# Interface changes in a nanobody designed against an Ilumatobacter anti-anti-sigma factor

The starting design is a nanobody (VHH) modelled against a largely helical surface of an anti-anti-sigma factor from Ilumatobacter. All structures and binding outcomes here are computed, not measured.

Target: MSPLGRIRERGDGTTVVDLDGDADLGALPTLHQLLTRAVDRATNVVLVDLDGLTVLDDAALGLVIGAAAAARRRGVELRLVCTEPRRRERLADTRLDQIVPVDDRTTH

Starting design: QVQLQESGGGVVGPGGSLRLACAFSGRTSGILVMAWFRQTPGEERDFVAAIWWSDGSTSYGDFVEGRFTITRDNAKNTVNLQMNFLKPEDTADYYCAAYAFTSSGRLKIYWGQGTQVTVSS

Predicted starting complex, target first:
């Protein structure tokens, strides 16, 4: 089990990255590996679930933005899951939620 | 600090074309994404198009429907938006944006001043 999260597959071609804990400077290599693996495995959609994170710093956001580009090169859509209101406001204030789609529902 | 200057806005009839340019300068080494947004009075800025700096991949807002193309011109340090088949609902102020790391490692969005596009019906 990665200290930052895990990857799981849904039966519909969706790969889900369930993040947990602190996505800060110390976690960047682990986050990069998770995102890279998820993008490489996905056939349709990558969902990056932010709701388990306590901390998401700007460097980690940069990695997520990079993963969205990598997914697009493979014809795969990367989407974020974020229901926490303050984090949603942060994404909206920078308009990042319009560049990388953000869902307000967790997947089941 | 990233500095952005838009140009190319104007008035055009329905079905017409315009090409917007965004000149960027300053601390450009931290740029991750360059983008175009648009805004009508009283509304929030809506996403139009983005180009990722790492590999040149692009994305577009749903309303674009294949009519606009974002490109990067490294020789001129510009990001351009070719807009074809313009509709009255495309009338807006168009803003260039840069998502970039500051020297202190913060991820910020930088905005240009905007350029007006008017599509008269």
């Amino acid at each position: 089990m990665s200290p930052l999260g895990r990857i799981r597959e849904r039966g519909d071609g969706t790969t889900v990255v369930d993040l947990d804990g602190d996505a800060d400077l110390g976690a960047l290599p682990t986050l990069h590996q998770l995102l890279t693996r998820a993008v490489d495995r996905a056939t349709n959609v990558v969902l990056v679930d932010l709701d388990g994170l306590t901390v998401l710093d700007d460097a980690a956001l940069g990695l997520v933005i990079g993963a969205a580009a990598a997914a697009r090169r493979r014809g795969v859509e990367l989407r974020l899951v974020c229901t926490e209101p303050r984090r949603r406001e942060r994404l909206a204030d920078t308009r990042l939620d319009q560049i990388v789609p953000v869902d307000d529902r967790t997947t089941h | 600090q990233v500095q952005l200057q838009e140009s190319g806005g104007g008035v055009v009839g329905p079905g017409g074309s315009l090409r917007l340019a965004c000149a960027f300068s300053g601390r450009t080494s931290g740029i991750l994404v360059m983008a175009w947004f648009r805004q009508t009075p009283g509304e929030e800025r809506d996403f139009v198009a983005a180009i990722w700096w790492s590999d040149g991949s692009t994305s577009y807002g749903d309303f674009v429907e294949g009519r606009f193309t974002i490109t990067r011109d490294n020789a001129k340090n510009t990001v351009n938006l070719q807009m074809n088949f313009l509709k009255p609902e495309d009338t807006a102020d168009y803003y260039c944006a840069a998502y970039a790391f500051t020297s202190s490692g913060r991820l910020k969005i930088y905005w240009g001043q905007g350029t007006q596009v008017t599509v008269s019906s």

Residues are numbered sequentially along each chain, not by an antibody scheme. In the binder's CDR2, W52 lies against target I65, A69, R72 and I99, and D55 pairs with target R73. In CDR3, F101 and L107 meet target D58, while Y99 and I109 meet target T94. Framework residues F37, F47 and W111 together cover target R95, Q98 and I99.

## 1. W52Y and D55E

In the W52Y/D55E mutant, predicted recognition of the target is improved over the starting design. Y52 keeps target I65 and A69 but gives up R72, I99 and the hydrogen bond to the I65 backbone. E55 retains the salt bridge to target R73, and binder S57 gains a hydrogen bond to the target A69 backbone. Both changes carry forward, though neither can be credited alone.

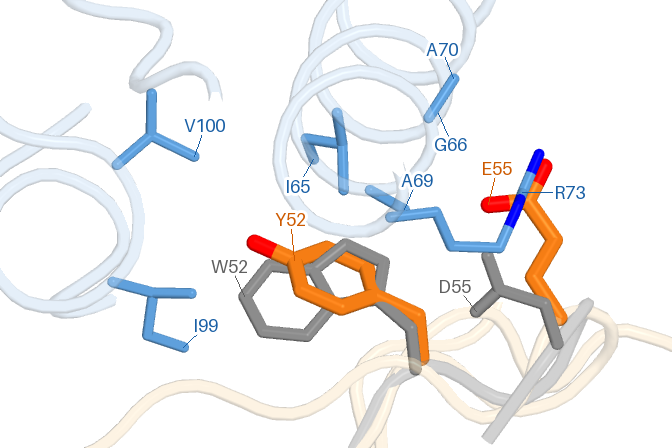
W52Y and D55E, with old side chains gray, new ones orange and target residues, including I65, A69 and R73, blue. Dashes in these pictures mark polar contacts in a single prediction; only those that persist from model to model count as bonds in the text.

## 2. R106M

Assessed for binding, the R106M mutant is predicted to bind far less strongly than the running best. R106, in CDR3, only grazes target D58, yet with methionine the binder has no reliable placement. Lost charge attraction may contribute, but so marginal a contact hardly explains the drop.

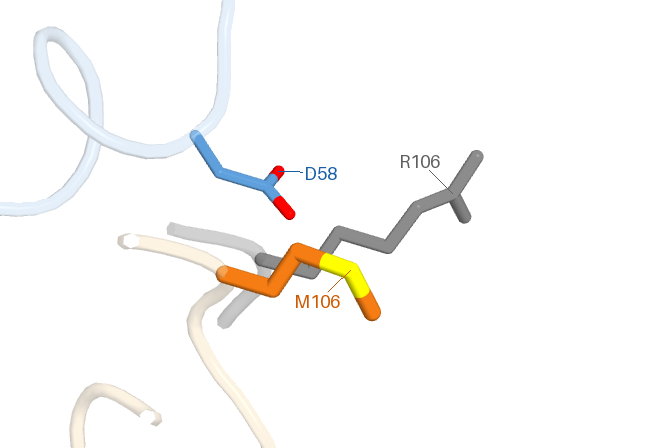
R106M beside target D58.

## 3. E55N

According to the prediction, E55N makes the binder far better at holding the target. The salt bridge to target R73 gives way to a backbone hydrogen bond, and N55 rests on target A69 and hydrogen-bonds to its backbone. Binder Y52 also gains target A68, and Y99 bonds to the target L96 backbone. A short neutral amide, able to donate hydrogen bonds, plausibly suits this helix better than a carboxylate. The change is kept.

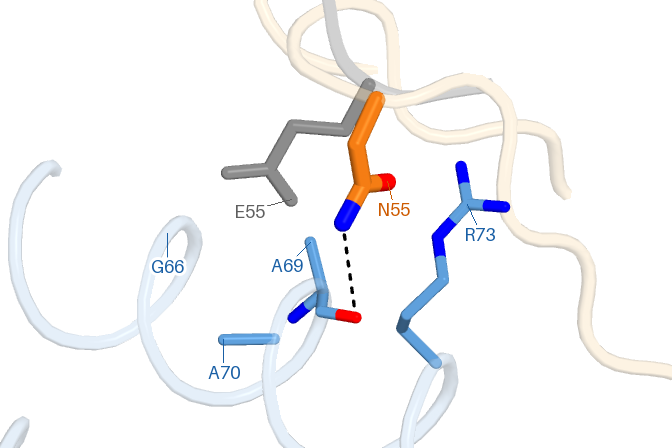
E55N with target G66, A69, A70 and R73.

## 4. Y52M and F101I

With Y52M and F101I, the binder's modelled hold loosens greatly. In the running best, Y52 covers target I65, A68 and A69, and F101 covers target D58, A59 and G62. The mutant has no dependable pose. Flat rings may suit these patches rich in small residues, but either change could be responsible.

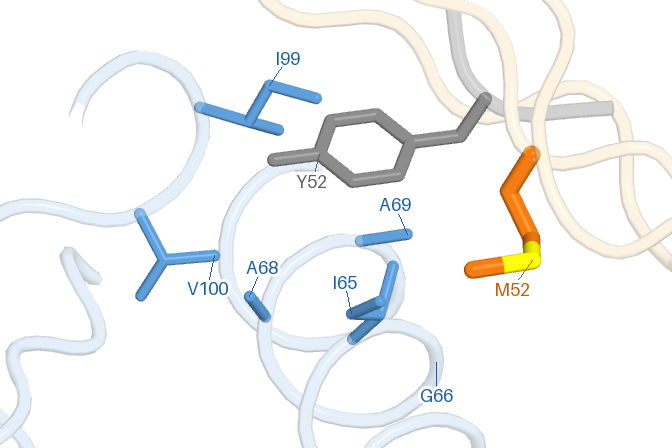
Y52M near target I65, A68 and A69.

## 5. N55D and I109H

When N55D and I109H are tried, binding drops sharply, per the model. D55 forms a salt bridge with target R73 but leaves A69, while H109 keeps target T94 and loses R95. Binder Y52 slips off target A68, and S57 and Y99 lose their bonds to the target backbone at A69 and R95, respectively. Both ends of the interface suffer, so the cause cannot be assigned.

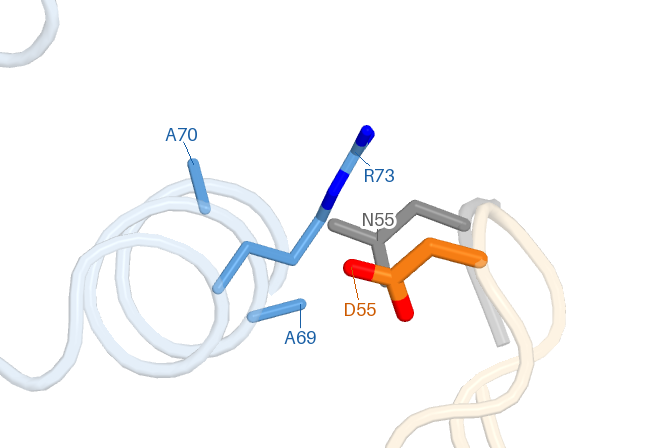
N55D with target A69, A70 and R73.

## 6. W53M

W53M leaves predicted affinity about as it is. Neither side chain at this CDR2 position touches the target consistently, which probably explains the tolerance. The running best keeps W53.

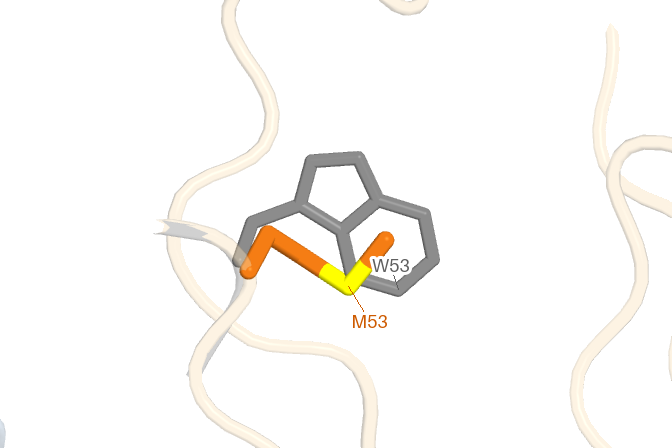
W53M, with no target residue close enough to draw.

## 7. T58Q

In the T58Q mutant, computed recognition roughly equals that of the running best. Threonine and glutamine alike only brush target R72 from CDR2, so the extra length appears to add little. T58 stays.

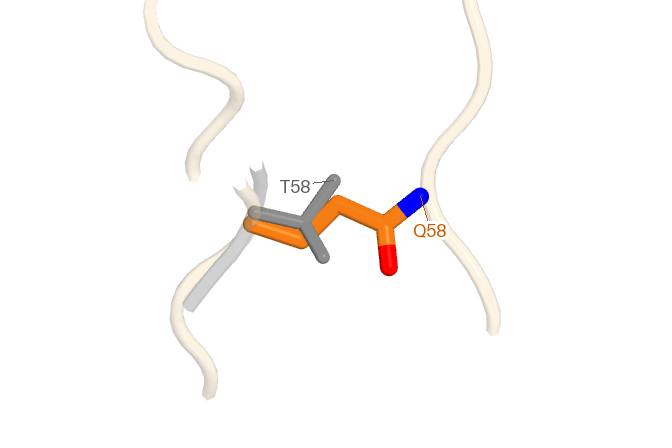
T58Q, with no target residue within drawing range.

## 8. F101D and R106Y

The F101D/R106Y mutant is predicted to bind far less strongly than the running best. D101 abandons the phenylalanine's patch at target D58, A59 and G62. R106 forms a salt bridge with target D58 in the running best, whereas Y106 lies on target G66 and A69. Binder Y52 loses target I65, and N55 loses its packing on A69 and its bond to R73. The pose shifts, perhaps partly because the more negative CDR3 is unwelcome beside target D58.

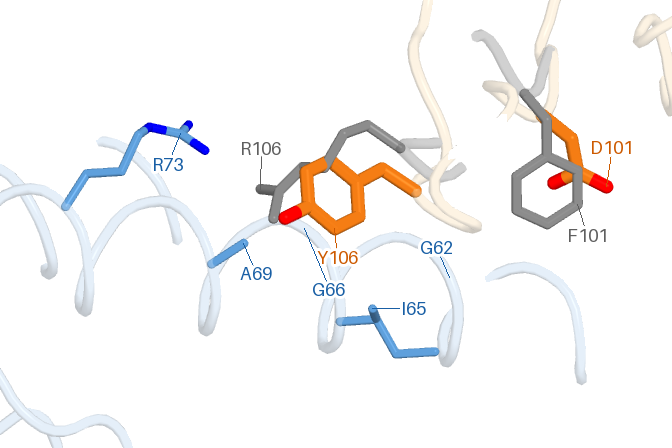
R106Y and F101D near target G62, G66 and A69, with the old binder laid onto the new pose.

## 9. Y52K and S59T

According to the prediction, Y52K and S59T make the binder much worse at holding the target. Y52 covers target I65, A68 and A69, whereas S59 only skims target R72. The mutant cannot be placed reliably. A charge on that nonpolar patch is the likelier problem, although it is not tested alone.

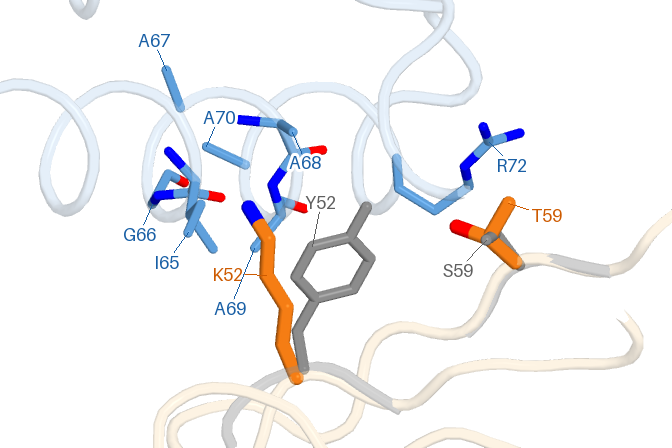
Y52K and S59T laid onto the earlier pose, near target I65, A68, A69 and R72.

## 10. V33I

With V33I, the predicted hold tightens. Valine in CDR1 scarcely reaches target I65 and I99, while isoleucine settles against both, suggesting that the extra carbon fills a hydrophobic gap. Binder S59 gains a hydrogen bond to target R72, though Y99 loses its bonds to the target backbone at R95 and L96. This mutant becomes the running best.

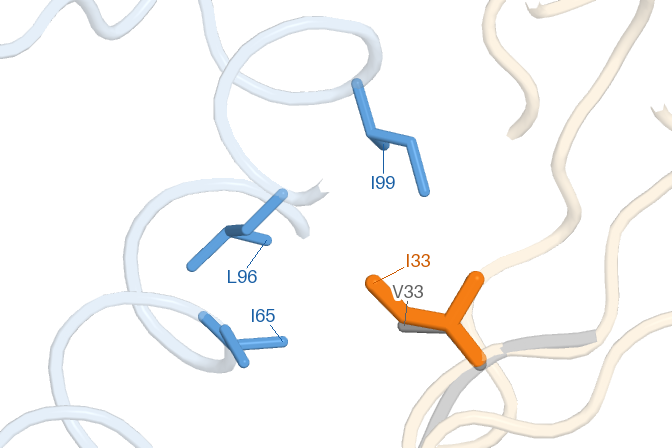
V33I with target I65, L96 and I99.

## 11. Y99L

When Y99L is tried, modelled binding falls steeply. The CDR3 tyrosine lies against target T94 and L96 and hydrogen-bonds to the T94 backbone. Leucine is shorter and lacks the hydroxyl, but with no trustworthy pose for the mutant, the cause remains unresolved. The running best keeps Y99.

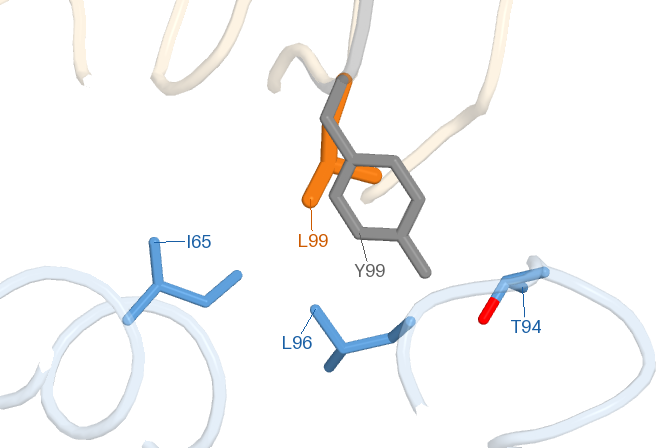
Y99L laid onto the earlier pose, with target I65, T94 and L96.

## 12. G105S

G105S leaves expected affinity essentially unchanged. Both residues sit at the fringe of target D58, where CDR3 apparently has room for a small side chain but gains nothing from it. The change is not kept.

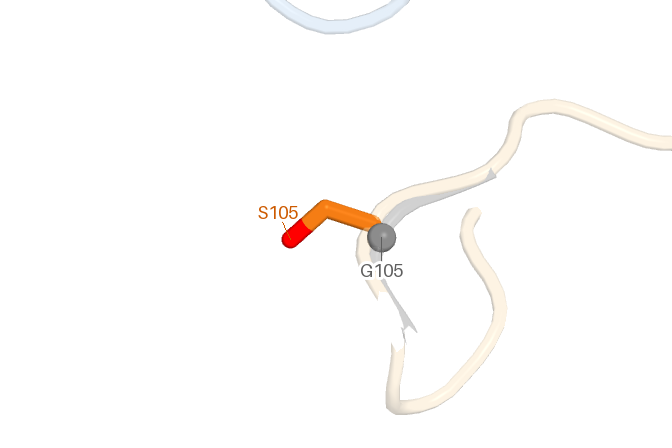
G105S, with no target residue near enough to show.

## 13. Y52F and N55D

In the Y52F/N55D mutant, predicted recognition is far poorer than in the running best. F52 keeps target I65 and A69 and exchanges A68 for I99. D55 trades the asparagine's hydrogen bonds with target A69 and R73 for a salt bridge to R73, and binder F101 loses target G62. The resemblance to mutant 5 implicates aspartate, leaving the role of the tyrosine hydroxyl open.

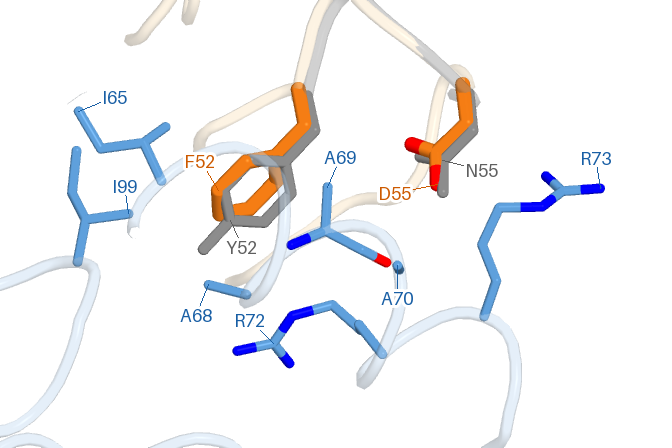
Y52F and N55D near target I65, A68, A69, R73 and I99.

## 14. G56D

Assessed in the model, the G56D mutant binds about as strongly as the running best. Neither residue makes lasting contact from this CDR2 position, so the new charge seems to go unused despite nearby target R73. G56 stays.

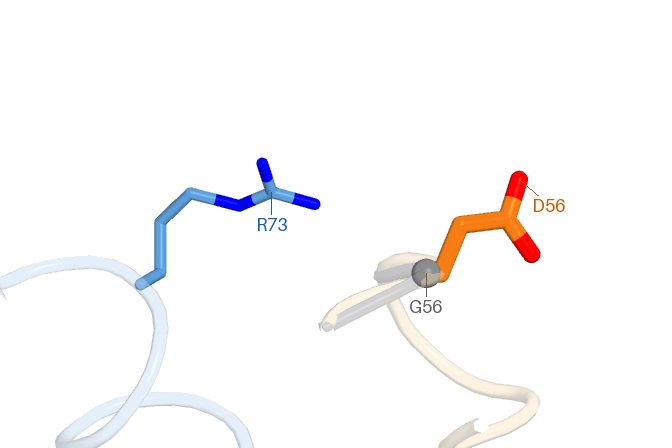
G56D with target R73.

## 15. S57D and F101Y

According to the prediction, S57D and F101Y make the binder far worse at holding the target, and no convincing pose emerges. S57 touches target R72 and bonds to the A69 backbone, probably as a donor, a role that charged aspartate cannot fill. A hydroxyl added to F101 might also crowd target D58, A59 and G62. These possibilities are not separated.

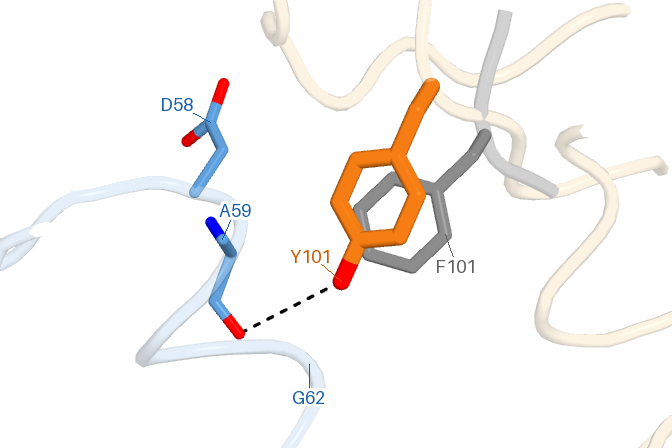
F101Y with target D58, A59 and G62.

## 16. N55D

With N55D alone, the computed hold loosens greatly. D55 regains the salt bridge to target R73 but loses the hydrogen bonds with A69 and R73. Binder S57 also parts from target A69 and R72, and Y52 from A68. Because asparagine and aspartate are nearly the same shape, the difference probably lies in charge and hydrogen-bond donation.

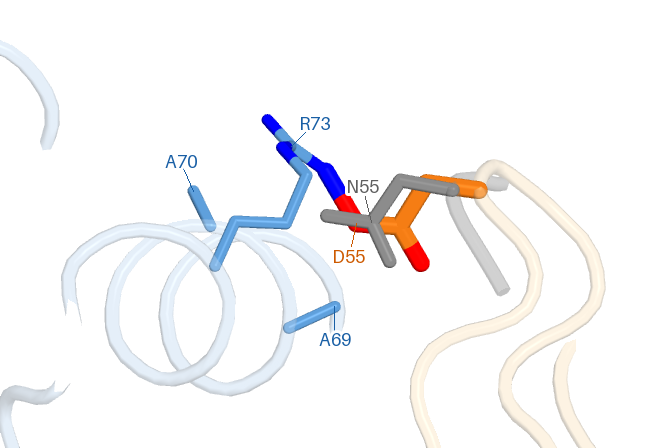
N55D beside target A69, A70 and R73.

## 17. G56D and Y99L

When G56D and Y99L are tried together, binding rises, per the model. L99 stays against target T94 and L96 without the tyrosine's hydrogen bond, D56 just reaches target R73, and binder I109 gains target R95. Separately, G56D is neutral and Y99L strongly unfavorable, and these modest contact shifts do not explain the reversal. Both changes are kept.

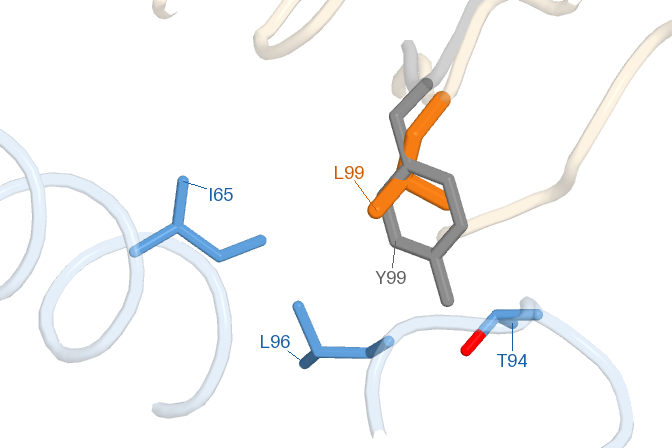
Y99L with target I65, T94 and L96.

## The resulting design and what the predictions favor

Mutant 17 is the overall best, with a confidently modelled interface and predicted binding far better than at the start. It carries V33I, W52Y, D55N, G56D and Y99L.

Final design: QVQLQESGGGVVGPGGSLRLACAFSGRTSGILIMAWFRQTPGEERDFVAAIYWSNDSTSYGDFVEGRFTITRDNAKNTVNLQMNFLKPEDTADYYCAALAFTSSGRLKIYWGQGTQVTVSS

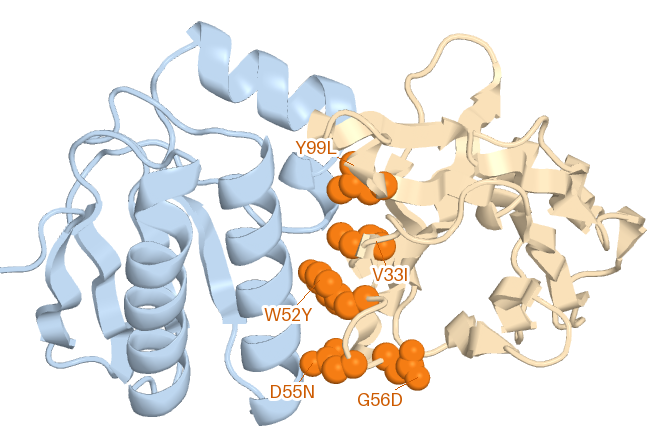
The whole final complex, with the target pale blue, the binder pale orange and side chains that differ from the start as orange spheres.

The predictions favor nonpolar cover for the target's helices: isoleucine at binder 33 against target I65 and I99, tyrosine at 52 over target I65, A68 and A69, and phenylalanine at 101 over target D58, A59 and G62. The evidence for both rings comes only from paired changes. Binder F37, F47, L99, I109 and W111 cover the target from T94 to I99, while L107 engages target D58.

Around target A69, the favored binder residues are small, neutral hydrogen-bond donors, clearly N55 and probably S57. The predictions disfavor an acid at binder 55 despite its salt bridge, methionine in place of R106 and, less certainly, charges at 52 or 101. Leucine at 99 is favored only alongside D56, so those two changes are best treated as a pair.